Nanobody design against Methanocella arvoryzae phosphoribosyl-ATP pyrophosphatase

The nanobody covers a mostly helical surface of phosphoribosyl-ATP pyrophosphatase from Methanocella arvoryzae, taking in the N-terminal helix, the loop after it and parts of later helices. All structures and binding effects described here are computed, and none has been tested at the bench.

Target sequence: MADVLDEVYAVIADRKVNPKEGSYTTSLYNHRKGIDKVLEKIGEESTELIIAAKNGGEKEIVSECADLFFHAMVLLAAKDIPFEKIKEEFERRRK

Starting nanobody: EVQLVESGGGVVQPGGSLRLSCAASGFTFSDYIMYWYRQAAGIERELIASITLGGTTDYVDSVKGRFTISRDNSENTMYLQMNSLRAEDTGLYYCAAMRVDDGPHRIRLYEYWGQGTLVTVSS

Folding the sequences together gives this model.
Amino acid sequence: MADVLDEVYAVIADRKVNPKEGSYTTSLYNHRKGIDKVLEKIGEESTELIIAAKNGGEKEIVSECADLFFHAMVLLAAKDIPFEKIKEEFERRRK
Amino acid sequence: EVQLVESGGGVVQPGGSLRLSCAASGFTFSDYIMYWYRQAAGIERELIASITLGGTTDYVDSVKGRFTISRDNSENTMYLQMNSLRAEDTGLYYCAAMRVDDGPHRIRLYEYWGQGTLVTVSS
Repeated sequence: MADVLDEVYAVIADRKVNPKEGSYTTSLYNHRKGIDKVLEKIGEESTELIIAAKNGGEKEIVSECADLFFHAMVLLAAKDIPFEKIKEEFERRRK
Repeated sequence: EVQLVESGGGVVQPGGSLRLSCAASGFTFSDYIMYWYRQAAGIERELIASITLGGTTDYVDSVKGRFTISRDNSENTMYLQMNSLRAEDTGLYYCAAMRVDDGPHRIRLYEYWGQGTLVTVSS
């Protein structure tokens, strides 16, 4: 059963092969820093999530967590790692 | 205006086959993740099949091996080939579409539904 994270990942992966004008995801793939731009964003969003946990409420925490998840998904797609591999890793950790 | 129109439903015997179509208009079809849902009387709608922008498919276990989802972006149409039909496949079949808009600041999700086409499997 597909969930919303799978749907978001599918679009992220599509933008790699089908660049789209106005797409933030496309701008990350095409950035002059290459993959380092995505890595930079992961660091930034991790910091924003920490700040939200410290100073914000549920809305801010959820928003920053979603931003972090988004950029992690861009990293996976950039490296040709299917999102399913993350699910498989958690399944592997079952006792 | 965004429209999804299902067709191809009907009455069929157990073991038979049907092919459903979902014709889309009013949007860029190739930008959408497409879905088939079904609803039997008295039950919540059940997602049964999906197909991504890139053509990757997924199915609920009860239809794997019997149903095949496909899409033809040049015809703005999604299909569901239904083989080896069973009585429990009886229901109203809906197509749905989801667009993920990854614009400059925020991901937005847009969802659209058809009106459904009836499939009856009876002996």

Both chains are numbered sequentially, without an antibody numbering scheme. In the starting design, which is the first lead, binder Ile33, Tyr35 and Met98 gather around target Glu7, and binder Asp31 pairs with target Lys20. From CDR3, Val100 rests on target Val11, Ile107 lies against target Phe70, and Asp102 engages target Arg15 and Ser23 to Thr25.

What happens to predicted binding with Met98Leu + Gly103Ser + His105Pro is that it goes up sharply. Binder Leu98 sits against target Glu7 as methionine did, Ser103 still only grazes target Gly22 and Tyr24, and position 105 has no lasting contact before or after. Binder Pro104 now leans on target Tyr24, while Tyr35 loses its packing against target Glu7 but keeps the hydrogen bond. Removing a glycine and adding a proline may stiffen CDR3 in a useful shape, though no single replacement can be credited. This mutant becomes the current lead.

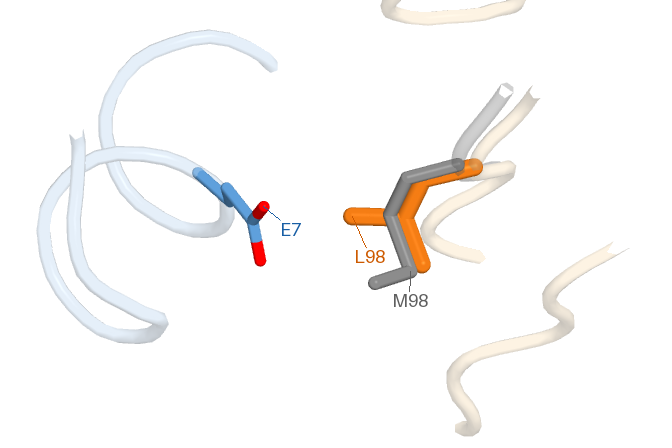
Met98Leu beside target Glu7, with the old side chain gray, the new one orange and the target's residues blue. Each close-up shows one of several predicted models, with close polar atoms joined by dashes; the text goes by what most predictions agree on, which may be fewer bonds.

Ser50Val + Ile107Trp greatly weakens predicted binding. In the current lead, binder Ser50 has no persistent contact and Ile107 packs against target Phe70. The mutant cannot be placed reliably on the target, so its contacts are unknown. Tryptophan may be too bulky for the space beside Phe70, but the valine could also be responsible. Neither is kept.

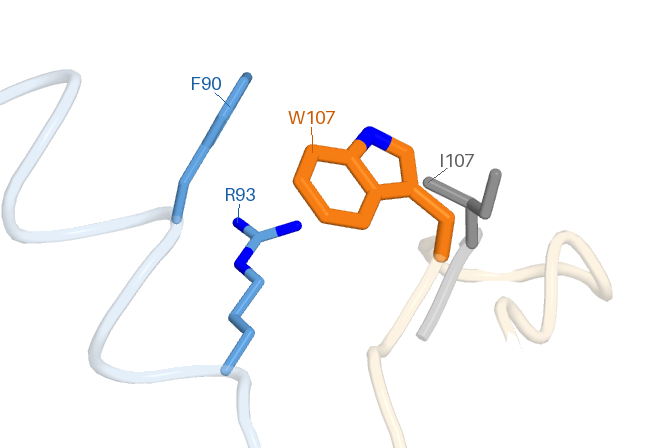
Ile107Trp with target Phe90 and Arg93, the old binder superimposed on the new pose.

The computed outcome of Ser50Tyr + Asp102Ser is a far less stable complex. Binder Asp102 forms a salt bridge with target Arg15 and hydrogen bonds with target Ser23 and Thr25, and its backbone pairs with that of target Tyr24. Serine is shorter and uncharged, so it probably cannot sustain this network, while tyrosine adds considerable bulk at position 50. No dependable binding geometry emerges, and the current lead stands.

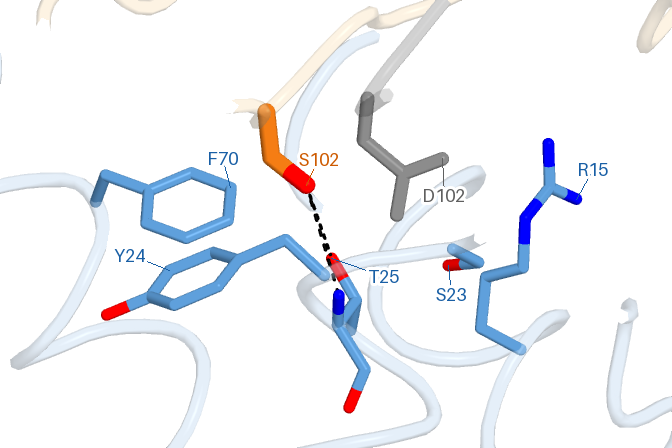
Asp102Ser among target Arg15, Ser23, Tyr24, Thr25 and Phe70.

Introduce Leu53Ile + Asp58Leu and what you get is a steep decline in predicted binding. Binder Leu53, in CDR2, lies across target Val11 and Asp14, whereas Asp58 has no regular partner. Isoleucine branches closer to the backbone and may fit the helix less well, and leucine at 58 puts a hydrophobic group where a charge was. With the mutant's placement uncertain, the two explanations remain open. Both replacements are dropped.

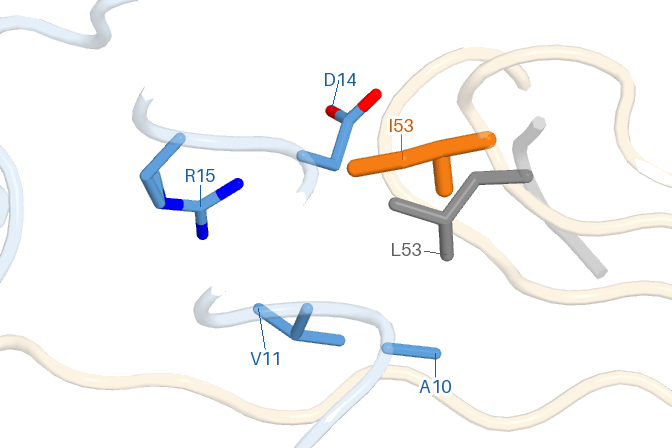
Leu53Ile near target Ala10, Val11, Asp14 and Arg15.

The Ser50Val + Val100Lys mutant, modelled in complex with the target, is seemingly a much weaker binder. Binder Val100 makes a hydrophobic contact with target Val11, where a long, charged lysine would probably be costly to bury. The model offers no trustworthy new contacts. Every mutant so far that alters binder Ser50 has fared badly, so that position may share the blame. The current lead is retained.

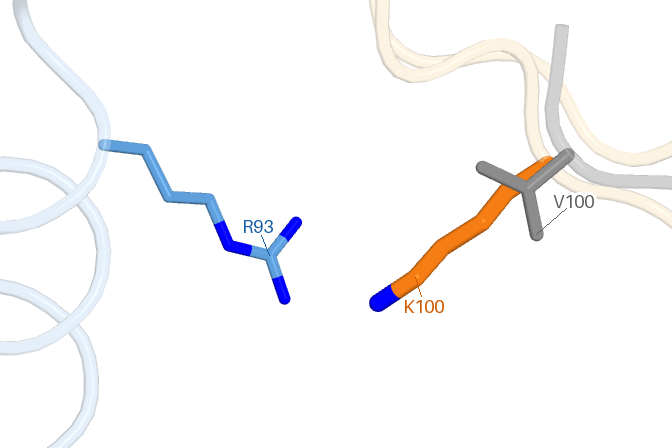
Val100Lys with target Arg93, the old binder superimposed on the new pose.

With Ile107Asp + Leu109Met, what happens to predicted binding is that it falls a long way. Binder Ile107 offers a nonpolar surface to target Phe70, while Leu109 only brushes target Val4 and Glu7. A carboxylate is a poor partner for a phenyl ring, which makes aspartate the likelier cause, although the mutant has no well-defined docking arrangement to confirm this. It is set aside.

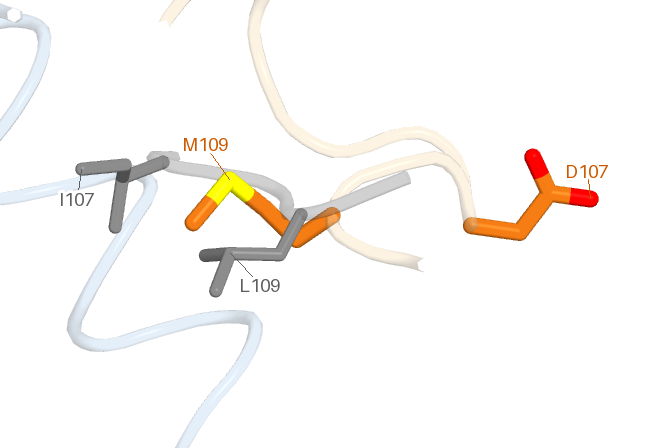
Ile107Asp + Leu109Met, the old binder superimposed on the new pose, with no target residue near enough to draw.

Val100Leu + Ser103Phe severely weakens modelled binding. Both replacements enlarge CDR3 side chains, one at the contact with target Val11 and the other at the fringe of target Gly22 and Tyr24. Leucine preserves the hydrophobic character of position 100, so crowding at either site is a plausible reading. How the mutant would sit is unresolved, and it is not carried forward.

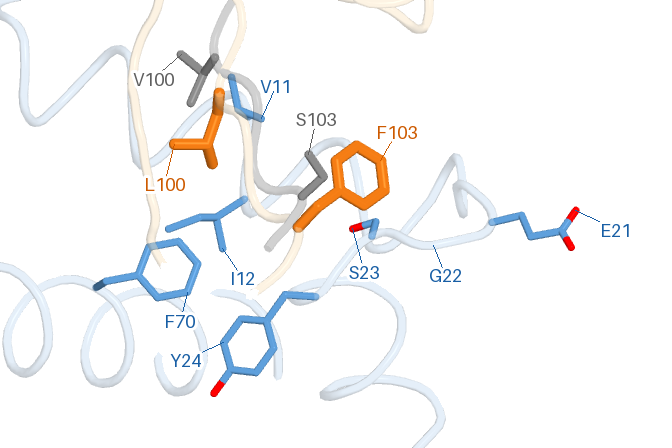
Val100Leu + Ser103Phe with nearby target residues including Val11, Gly22, Tyr24 and Phe70.

The predicted outcome of Asp102Asn + Ser103His is a strongly destabilized complex. Asparagine has nearly the shape of binder Asp102 but lacks the charge that pairs with target Arg15, which suggests that the charge matters. However, histidine also brings a ring to a position where serine just skims target Gly22 and Tyr24. The model is too uncertain to separate these effects, and the current lead stays.

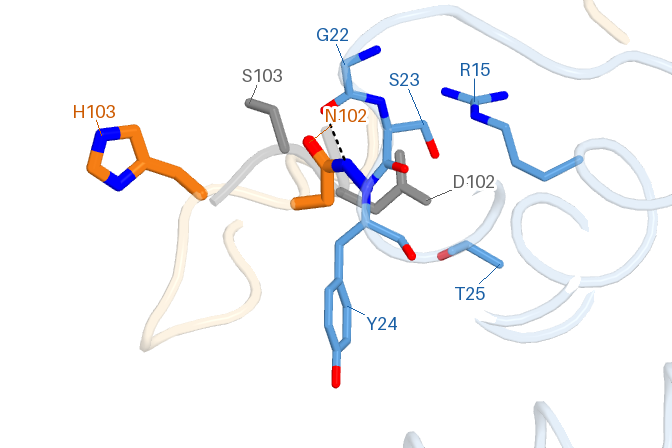
Asp102Asn + Ser103His beside target Arg15 and Gly22 to Thr25.

Introduce Asp31Tyr + Tyr35His + Asp102Glu and you get a large drop in expected binding. In the current lead, binder Asp31 forms salt bridges with target Arg15 and Lys20, despite lying near target Asp14. Binder Tyr35 touches target Met1 and hydrogen bonds to Glu7. The replacements remove the charge at 31, shorten the reach at 35 and push the carboxylate at 102 one carbon farther out. Any of these could explain why the mutant finds no convincing position, and all are discarded.

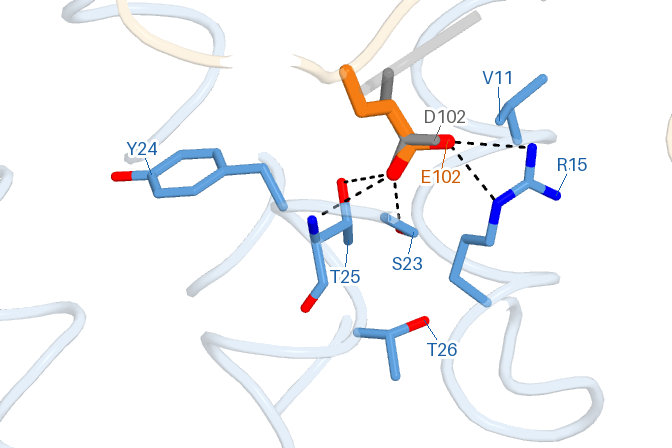
Asp102Glu with target Val11, Arg15 and Ser23 to Thr26.

Modelled with the target, the Pro104Ser + Glu111Asp mutant appears to be a stronger binder. Binder Ser104 makes only glancing contact with target Tyr24, and Pro105 takes over the packing against that ring. Binder Arg106 gains a salt bridge to target Glu64 and Asp31 settles against target Lys20, while Asp102 gives up its hydrogen bond to the backbone of target Thr25. Position 111 has no stable contact in either form. A small rearrangement of CDR3 may account for the gain, and the mutant becomes the current lead.

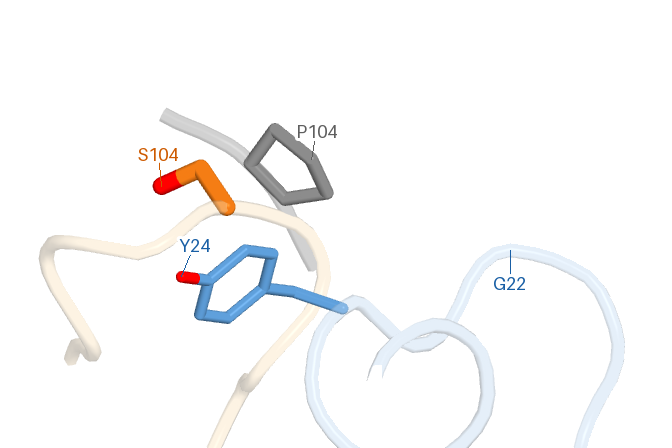
Pro104Ser next to target Gly22 and Tyr24.

What happens to predicted binding with Thr28Pro + Ile33Asn + Arg99Tyr is that it stays roughly put. Binder position 33 trades packing against target Glu7 for a hydrogen bond to its backbone. Binder Tyr99 hydrogen bonds to target Lys20, where arginine had no consistent partner, and position 28 stays off the interface. Binder Leu53 and Leu109 also pick up contacts with target Ala10 and Val8, respectively. Gains and losses may cancel, and the current lead is unchanged.

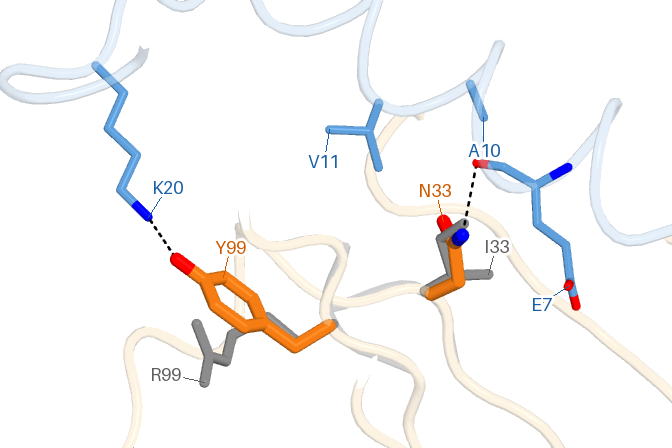
Ile33Asn + Arg99Tyr with target Glu7, Ala10, Val11 and Lys20.

Val100Met + Asp102Tyr + Ile107Met is predicted to weaken binding drastically. Flexible methionines replace the branched side chains that meet target Val11, Val8 and Phe70, and a large neutral ring replaces the carboxylate paired with target Arg15. Disturbing so much of the CDR3 contact at once probably explains why no credible complex is found. The mutant is dropped.

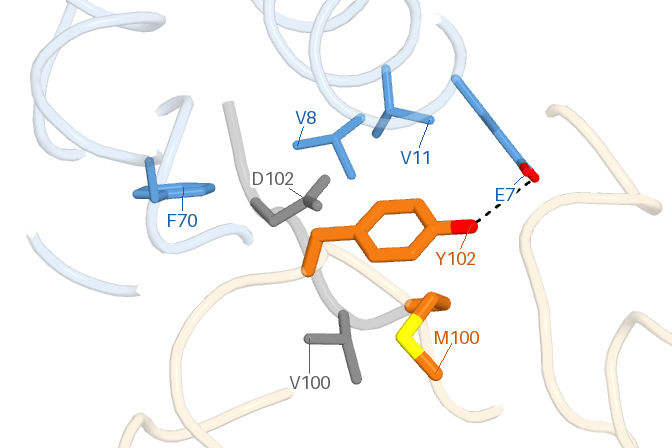
Asp102Tyr + Val100Met with target Glu7, Val8, Val11 and Phe70, the old binder superimposed on the new pose.

The computed outcome of Phe29Ile + Ile33Leu + Ile107Val is a complex about as stable as before. Binder Leu33 keeps the packing against target Glu7, and Val107 still reaches target Phe70 but no longer Val8. Position 29 makes no sustained contact either way, while binder Asp31 comes near the like charge of target Asp14. These hydrophobic replacements seem tolerated together, but they are not adopted.

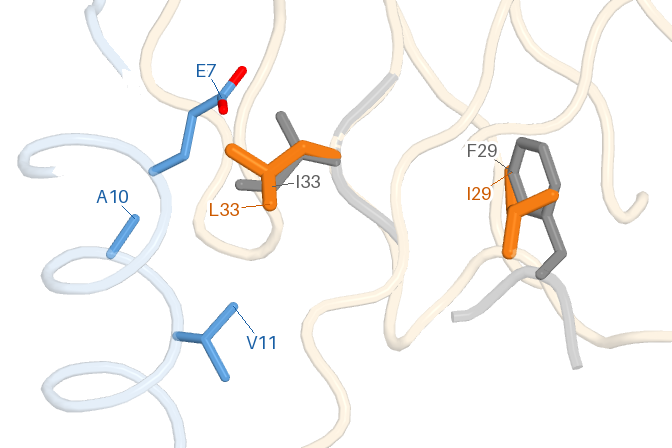
Ile33Leu + Phe29Ile with target Glu7, Ala10 and Val11.

Introduce Ile33Asn + Ile107Val and the result is a decline in predicted binding. Binder Asn33 again exchanges packing on target Glu7 for a bond to its backbone, and Val107 holds only target Phe70. Binder Tyr35 and Val100 gain contacts with target Glu7 and Val8, respectively, but target Lys20 loses its packing with binder Asp31 and now has the positive binder Arg99 close by. That repulsion and the reduced nonpolar surface may outweigh the gains. The current lead remains.

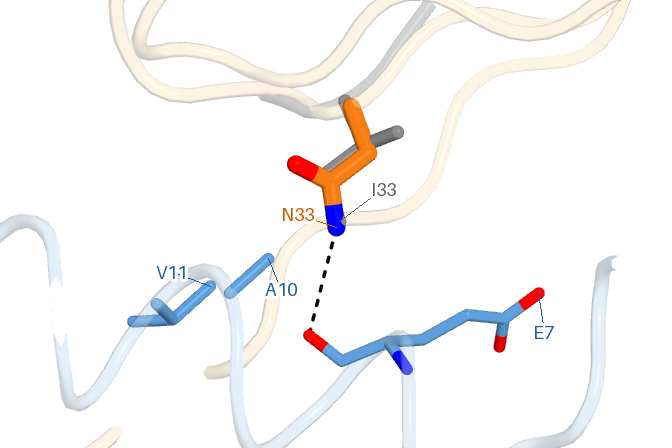
Ile33Asn beside target Glu7, Ala10 and Val11.

The Arg99Tyr + Ile107Val mutant, modelled on the target, is seemingly a slightly stronger binder. Binder Tyr99 again hydrogen bonds to target Lys20, while Val107 keeps target Phe70 and lets go of Val8. A neutral hydroxyl should suit a lysine better than arginine does, though neither replacement is tested alone. Both are carried forward.

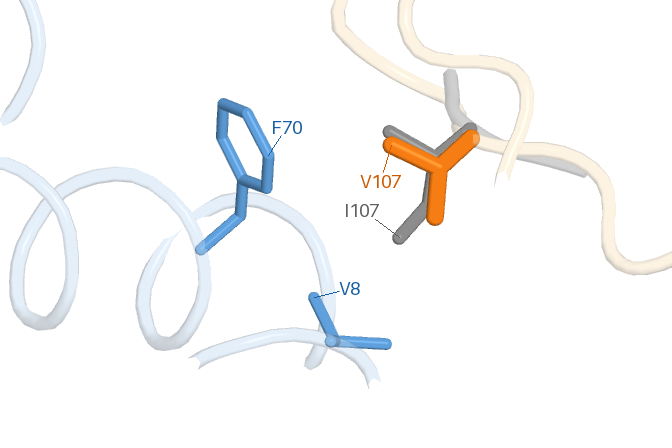
Ile107Val with target Val8 and Phe70.

This last mutant is the best design overall and is predicted to bind far better than the start. It carries Met98Leu + Arg99Tyr + Gly103Ser + Pro104Ser + His105Pro + Ile107Val + Glu111Asp, all in CDR3, and its interface is modelled with confidence.

Final nanobody: EVQLVESGGGVVQPGGSLRLSCAASGFTFSDYIMYWYRQAAGIERELIASITLGGTTDYVDSVKGRFTISRDNSENTMYLQMNSLRAEDTGLYYCAALYVDDSSPRVRLYDYWGQGTLVTVSS

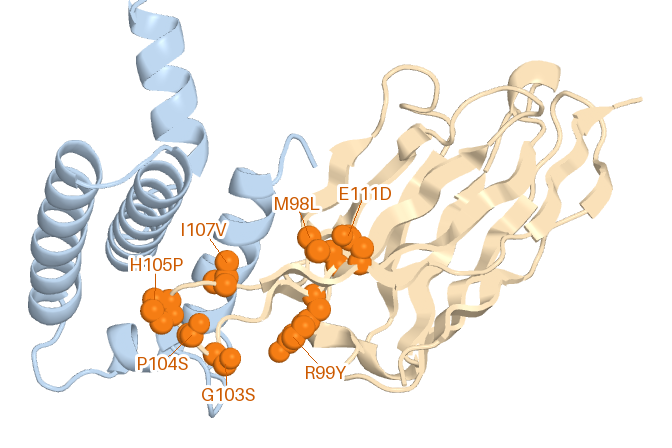
The whole final complex, with the target pale blue, the binder pale orange and the side chains that differ from the start as orange spheres.

Against this target, the predictions favor a binder that combines compact hydrophobic packing with complementary charges. Binder Asp102 ties together target Arg15 and Ser23 to Thr25, Asp31 pairs with target Arg15 and Lys20, and Arg106 meets target Ser63, Glu64 and Asp67. Binder tyrosines at 35 and 99 supply hydrogen bonds to target Glu7 and Lys20, respectively. The favored packing uses aliphatic binder residues at 33 and 98 against target Glu7, Leu53 and Val100 against target Val11, Pro105 against target Tyr24, and valine or isoleucine at 107 against target Phe70.

The predictions disfavor mutants that replace binder Asp102, even with asparagine or glutamate, that enlarge positions 50, 100 or 103, or that put a charge or a large ring at 107. Each of these replacements comes with others, so the cautions are firmest where the pattern repeats, above all at Asp102.